Side-chain swaps in a nanobody against a Dabb family protein

The surface this nanobody covered was a mostly helical face of a Dabb family protein from Actinomycetota, where exposed glutamates lay beside aromatic and other nonpolar side chains. All structures and binding effects described here were computed, and none was measured.

Target sequence (possibly one domain of the protein): MIRHTVAWKFREGVDAQTEYSVLEELSRFPEEFPAMRGWTIGPNLSDRDDTYTHAFTVDFDTEDELQAYLRSEQHEMYVATRWREVVAARAIVTLEILG

Starting nanobody: QVQLQESGGGLVQPGGSLRLSCAASGSTSNLFFMGWYRQVPGKERELVATITPFGSTLFADSARGRFTISRGNAKNTVYLQMNNLKPEDTAVYYCWSLALFGRGSSTWGQGTQVTVSS

Numbering is sequential along each chain, with no antibody scheme applied. Each round changed the reference, meaning the best design up to that point, and was compared with it.

Round 1 combined p.Phe33Tyr in CDR1, p.Phe54Tyr in CDR2 and p.Leu98Arg in CDR3, and predicted binding was far weaker. The binder's Phe33 had rested against target Met77 and Tyr78, Phe54 against Ser21 and Arg82, and Leu98 against Glu73 and Gln74. All three sites became more polar, but without a reliable model of the complex, no single swap could be blamed. The starting design remained the reference.

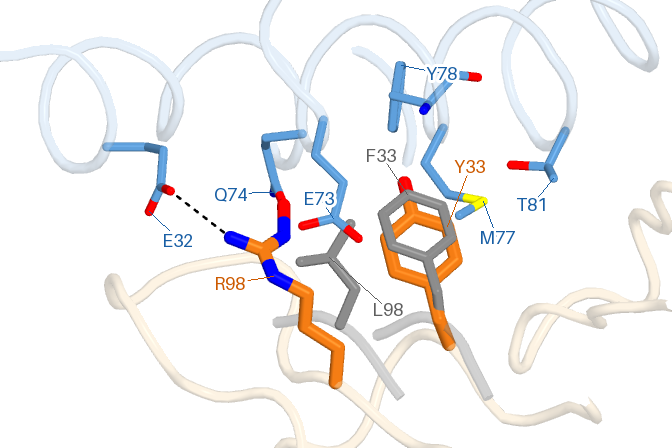
p.Phe33Tyr and p.Leu98Arg near target Glu73, Gln74, Met77 and Tyr78, with old side chains gray, new ones orange and target residues blue. In every panel, a dashed line is a polar contact in that particular model; the description keeps to bonds found in a majority of the models.

Round 2 paired p.Thr50Val in CDR2 with p.Leu98Lys, and the modelled interaction got much weaker. The binder's Thr50 had only grazed target Met77 and Thr81. Valine removed its hydroxyl, while lysine brought a positive charge to an acidic neighbourhood. No convincing placement emerged, the old contacts did not explain why, and the pair was dropped.

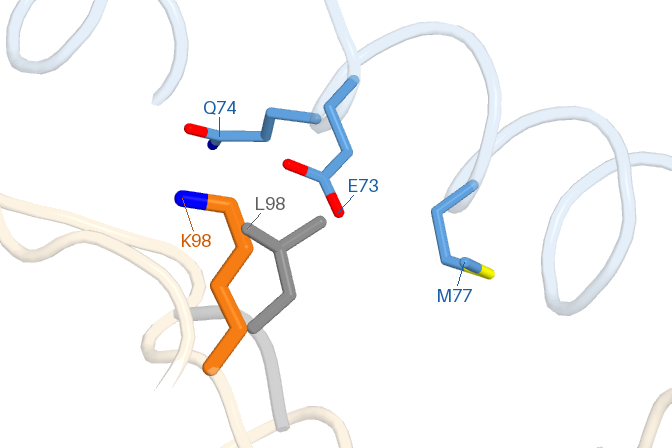
p.Leu98Lys beside target Glu73, Gln74 and Met77.

Round 3 made p.Phe54Tyr, p.Leu98Lys and, in CDR3, p.Phe101Gly, which together were predicted to strengthen binding. The binder's Tyr54 still leaned on target Arg82 and now hydrogen-bonded to Glu25. Lys98 stayed against target Gln74 and formed a salt bridge with Glu32, which leucine could not do. Gly101 gave up phenylalanine's contacts with target Glu25, Arg28 and Phe29, perhaps freeing the loop to resettle.

Elsewhere, the binder's framework Tyr37 gained a hydrogen bond to target Glu73 and Leu100 reached Gln74, while Gly104 and Ser106 lost backbone hydrogen bonds and Leu58 left target Thr81. This became the reference. Since Tyr54 and Lys98 had each appeared in a much weaker combination, their effects seemed to depend on context.

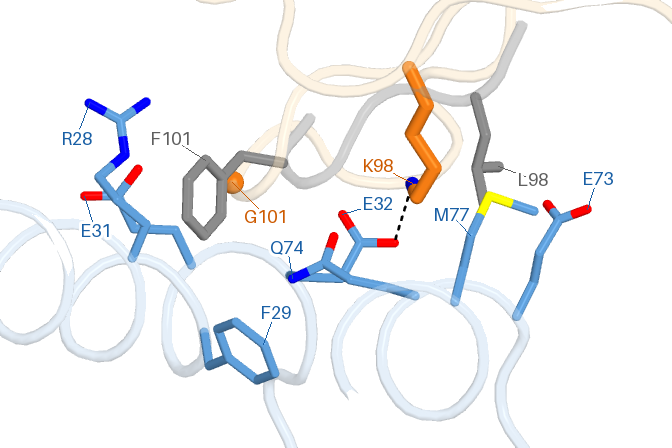
p.Phe101Gly and p.Leu98Lys among target Arg28, Phe29, Glu32 and Gln74.

Round 4 tested p.Ser56Gly alone in CDR2, and it was predicted to be advantageous. The binder's serine had touched target Thr81 and hydrogen-bonded to Glu85, whereas glycine merely brushed Thr81. Over in CDR3, Lys98 exchanged its packing against target Gln74 for a hydrogen bond, Arg103 bonded to the backbone of target Glu31, and the Gly104 backbone bonded to target Glu32. Removing a side chain may have let the whole binder sit more comfortably. The swap was kept.

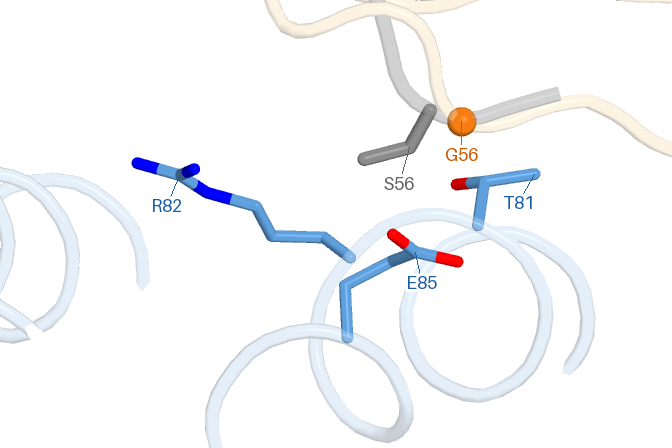
p.Ser56Gly near target Thr81, Arg82 and Glu85.

Round 5 brought p.Phe32Asp in CDR1 together with p.Tyr54Leu, and the pair was predicted to be severely damaging. The binder's Phe32 had lain against target Glu25, Tyr78 and Arg82. The complex could not be modelled with confidence, but aspartate would replace that broad ring with a negative charge near Glu25, and leucine could not keep Tyr54's hydrogen bond to the same glutamate. Both were discarded.

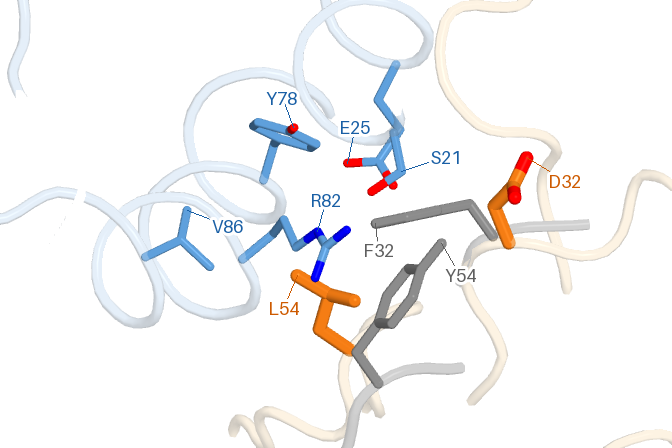
p.Tyr54Leu and p.Phe32Asp overlaid on the reference pose near target Glu25, Tyr78 and Arg82.

Round 6 tried p.Phe33Tyr by itself, and predicted binding was weaker. The binder's new ring kept target Met77 but traded its packing against Tyr78 for a hydrogen bond to that residue's backbone. Thr50 gained contact with target Met77 and the Gly101 backbone bonded to Glu32, but Lys98 and Leu100 lost their hold on target Gln74, and Arg103 lost Glu31. Making room for the hydroxyl apparently cost more than its bond returned, so Phe33 stayed.

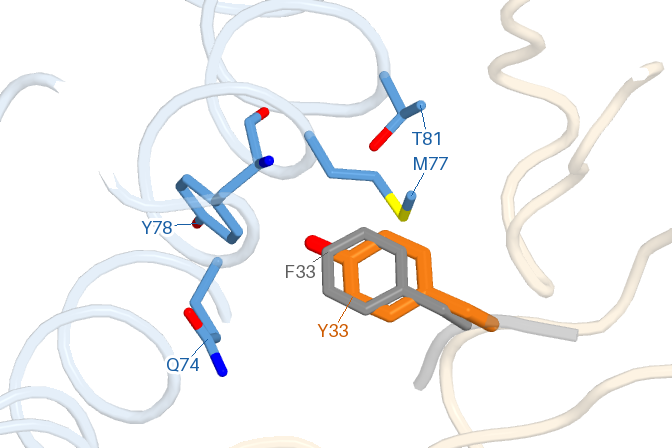
p.Phe33Tyr beside target Met77 and Tyr78.

Round 7 introduced p.Phe32His, p.Tyr54Arg and p.Gly101Leu, and the modelled interaction became far weaker. No dependable pose was found. On the binder, histidine offered a smaller, more polar ring to target Tyr78, arginine put positive charge near target Arg82, and leucine added bulk where glycine had skimmed target Arg28, Glu31, Glu32 and Gln74. Any of these could have contributed, and none was retained.

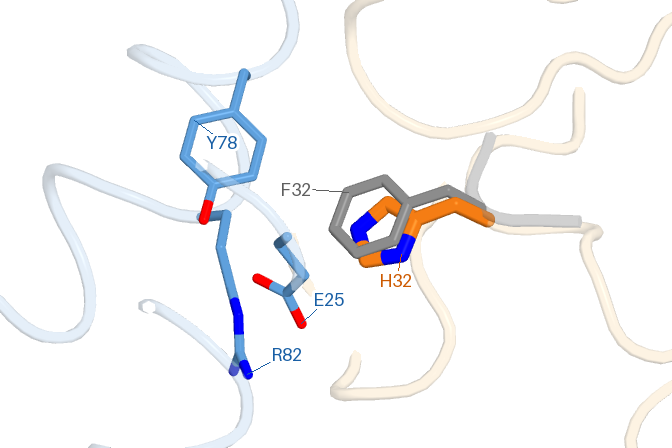
p.Phe32His overlaid on the reference pose near target Glu25, Tyr78 and Arg82.

Round 8 changed CDR3 with p.Trp96Phe, p.Leu100Arg and p.Arg103Asn, a set predicted to weaken binding greatly. The binder's Trp96 had covered target Met77, Leu100 had nestled among Glu25, Gln74 and Tyr78, and Arg103 had engaged Glu31 and Glu32. The variant's placement was uncertain, though a smaller ring, a charge in a packing position and a lost charge near glutamates were all plausible costs. The reference stood.

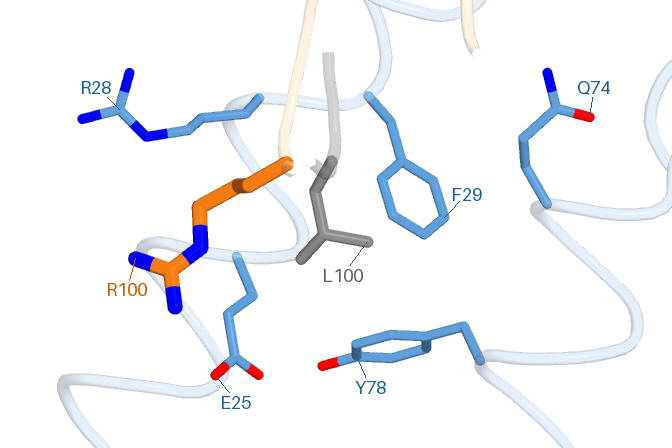
p.Leu100Arg near target Glu25, Gln74 and Tyr78.

Round 9 coupled p.Phe33Asn with p.Tyr54Phe, and predicted binding was much weaker. There was no trustworthy complex to inspect. Asparagine removed the binder's aromatic contact with target Met77 and Tyr78, and phenylalanine lacked the hydroxyl that had reached target Glu25. The starting design had managed with Phe54, which cast more suspicion on position 33 without settling it. Neither swap was kept.

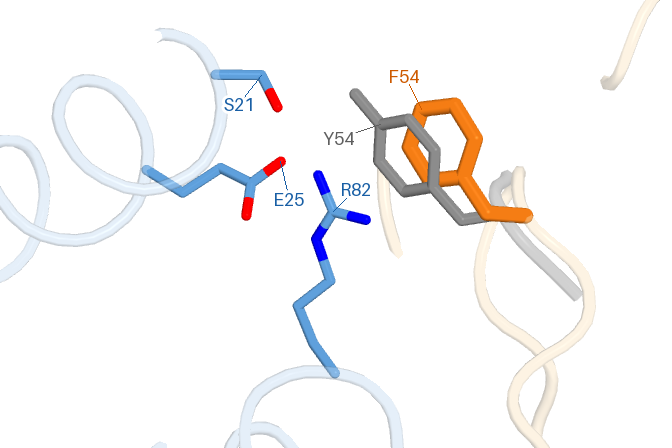
p.Tyr54Phe overlaid on the reference pose near target Ser21, Glu25 and Arg82.

Round 10 applied p.Phe33Ile, p.Arg103Lys and p.Gly104Thr, which were predicted to be very damaging and gave no credible bound arrangement. Isoleucine kept the binder's position 33 nonpolar but had no flat ring to offer target Met77 and Tyr78. Lysine kept the charge of Arg103 without its hydrogen-bonding geometry, and threonine may have restricted the backbone through which Gly104 bonded to target Glu32. The set was rejected.

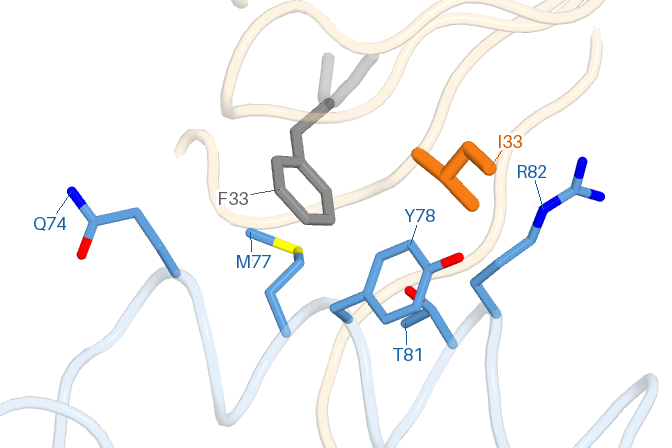
p.Phe33Ile beside target Met77, Tyr78 and Thr81.

Round 11 joined p.Phe33Tyr to p.Leu58Tyr in CDR2, and the modelled interaction got weaker. The binder's Tyr58 kept leucine's contact with target Ala80 and added Met77, while framework Leu47 lost Met77. Tyr33 behaved as in round 6, bonding to the backbone of target Tyr78, and Lys98 and Leu100 again lost contacts with target Gln74. The larger residue at 58 did not rescue Tyr33, and both were left behind.

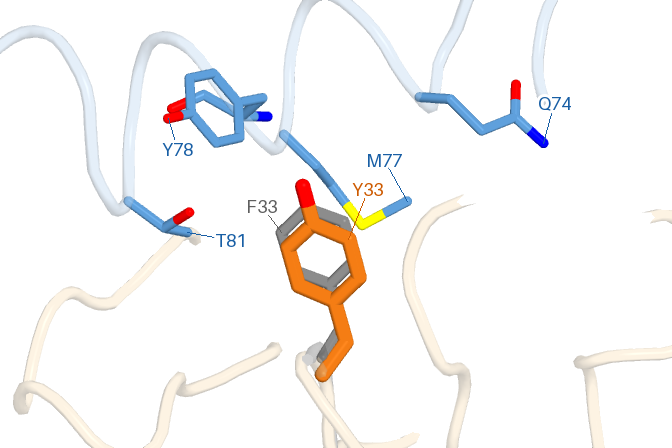
p.Phe33Tyr among target Gln74, Met77, Tyr78 and Thr81.

Round 12 made the single swap p.Gly56Leu, which was predicted to weaken binding sharply. The binder's glycine had only skirted target Thr81, and with leucine the complex could no longer be placed reliably. Together with round 4, this suggested that the spot had little room for a side chain or needed glycine's backbone freedom. Gly56 stayed.

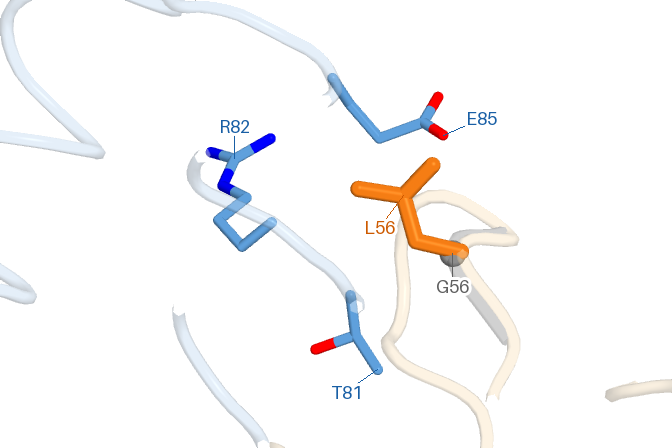
p.Gly56Leu overlaid on the reference pose near target Thr81, Arg82 and Glu85.

Round 13 combined p.Thr50Val and p.Thr52Asn in CDR2, and predicted binding was stronger. The binder's Val50 settled against target Met77, a nonpolar partner that threonine had hardly reached. Asn52 kept the old contact with target Thr81 and added hydrogen bonds to its side chain and backbone, a job well suited to an amide. Trp96 also gained contact with target Glu73, while Lys98 lost its hydrogen bond to Gln74. Both swaps entered the reference, their separate contributions unknown.

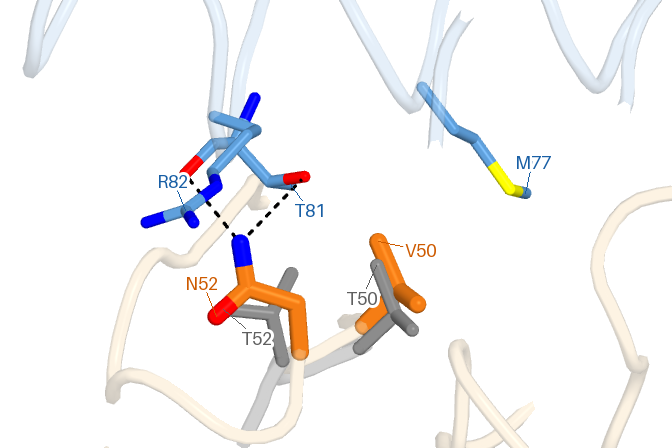
p.Thr52Asn and p.Thr50Val beside target Met77 and Thr81.

Round 14 made p.Asn30Ser and p.Leu31Ile in CDR1 along with p.Pro53Lys in CDR2, and the set was predicted to be advantageous. None of these binder positions contacted the target consistently, before or after. The only gain was renewed packing of Lys98 against target Gln74, so the contacts explained little, although a change in loop shape was possible. All three were carried forward.

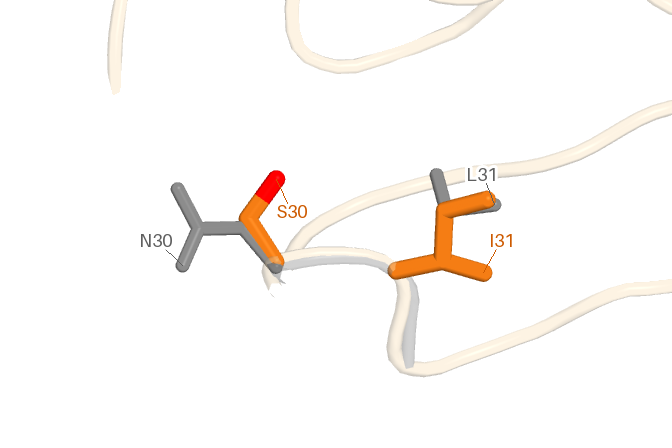
p.Asn30Ser and p.Leu31Ile, with no target residue near enough to be drawn.

Round 15 tried p.Val50Ile, p.Tyr54Ile and p.Gly101Arg, and the modelled interaction got far weaker, with no well-defined pose. The binder's Ile50 might have crowded target Met77, and Ile54 could not hydrogen-bond to target Glu25. Arg101 looked complementary to target Glu31 and Glu32, but also brought bulk and like charge toward Arg28. The reference was unchanged.

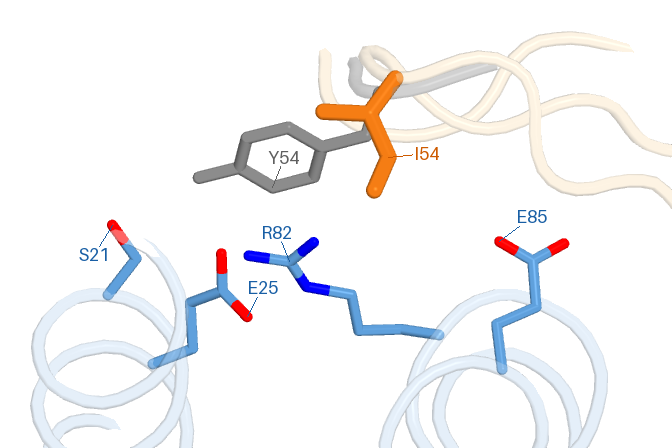
p.Tyr54Ile near target Ser21, Glu25 and Arg82.

Round 16 grouped p.Thr57Ser in CDR2 with p.Trp96Lys and p.Leu100Asn, and predicted binding was much weaker. The binder's Thr57 had been marginal to target Ala80 and Thr81, whereas Trp96 had spread across Glu73 and Met77, and Leu100 across Glu25, Gln74 and Tyr78. Losing those nonpolar surfaces seemed the likelier cause, though no reliable model was available to check. These swaps were dropped.

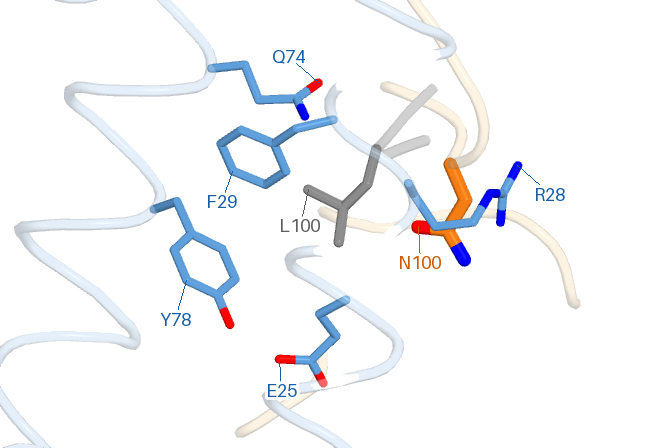
p.Leu100Asn overlaid on the reference pose near target Glu25, Gln74 and Tyr78.

Round 17 paired p.Gly56His with p.Leu100Arg, which was predicted to be highly damaging and left the binding position unresolved. On the binder, histidine put bulk near target Thr81, much as leucine had in round 12, and arginine again replaced a nonpolar contact with target Tyr78. Either might have been enough, and neither was adopted.

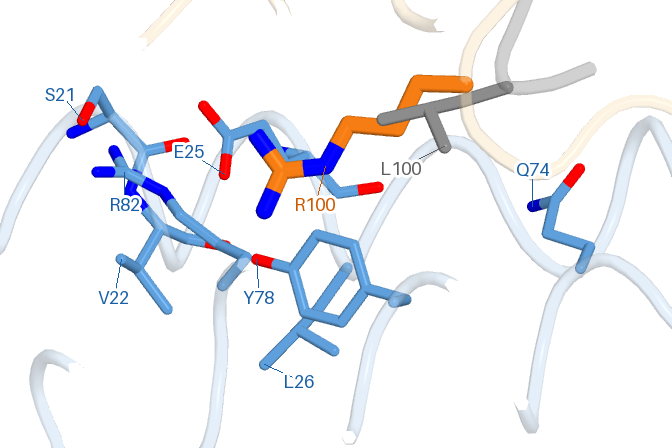
p.Leu100Arg overlaid on the reference pose near target Glu25, Gln74, Tyr78 and Arg82.

Round 18 introduced p.Tyr54Trp, p.Lys98Leu and, in CDR3, p.Ala99Gly, and the modelled interaction became much weaker. The binder's Trp54 preserved both the hydrogen bond to target Glu25 and the contact with Arg82, though Phe32 lost Arg82. Gly99, like alanine, scarcely met target Gln74. Leu98 lay against target Glu73 and Gln74 but could not make the salt bridge to Glu32. That was the most evident loss, although it was not tested alone. The reference was retained.

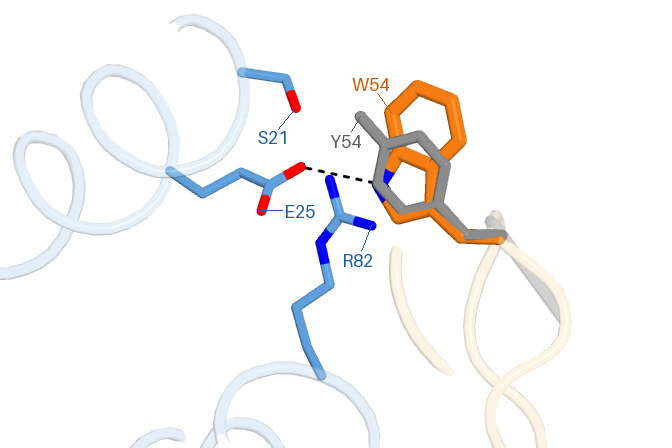
p.Tyr54Trp beside target Ser21, Glu25 and Arg82.

The best design overall came from round 14. It carried p.Asn30Ser, p.Leu31Ile, p.Thr50Val, p.Thr52Asn, p.Pro53Lys, p.Phe54Tyr, p.Ser56Gly, p.Leu98Lys and p.Phe101Gly. Its interface was modelled with confidence, and its predicted binding was far stronger than the starting design's.

Final nanobody: QVQLQESGGGLVQPGGSLRLSCAASGSTSSIFFMGWYRQVPGKERELVAVINKYGGTLFADSARGRFTISRGNAKNTVYLQMNNLKPEDTAVYYCWSKALGGRGSSTWGQGTQVTVSS

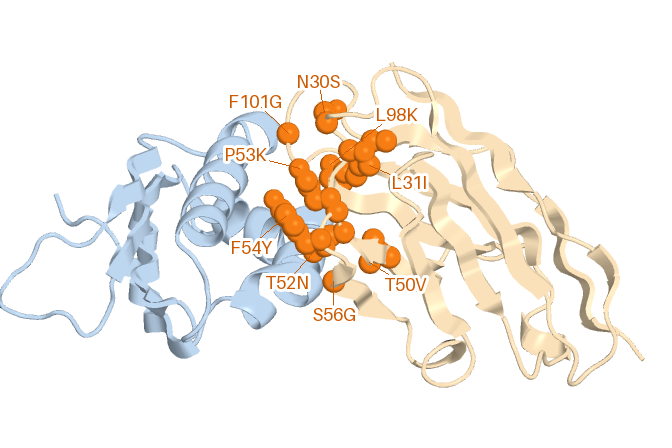
The whole final complex, with the target pale blue, the binder pale orange and side chains that differ from the start as orange spheres.

For this target, the predictions favored a nonpolar centre over its Met77 and Tyr78, supplied by the binder's Phe32, Phe33, Leu47, Val50, Leu58, Trp96 and Leu100. Around that centre they favored well-placed polar partners: binder Lys98 and Ser105 for target Glu32, Tyr54 for Glu25, Asn52 for Thr81 and Tyr37 for Glu73. Glycine was favored at binder position 56 and was part of an improved combination at 101.

The clearest things to avoid, going by single swaps, were a hydroxyl on the binder's Phe33 ring and a bulky residue at 56. Combined swaps also argued, less firmly, against polar or charged replacements at binder positions 32, 96 and 100, and against giving up Lys98 or the hydrogen-bonding ring at 54. Despite the acidic surface, the predictions did not favor adding positive charge indiscriminately.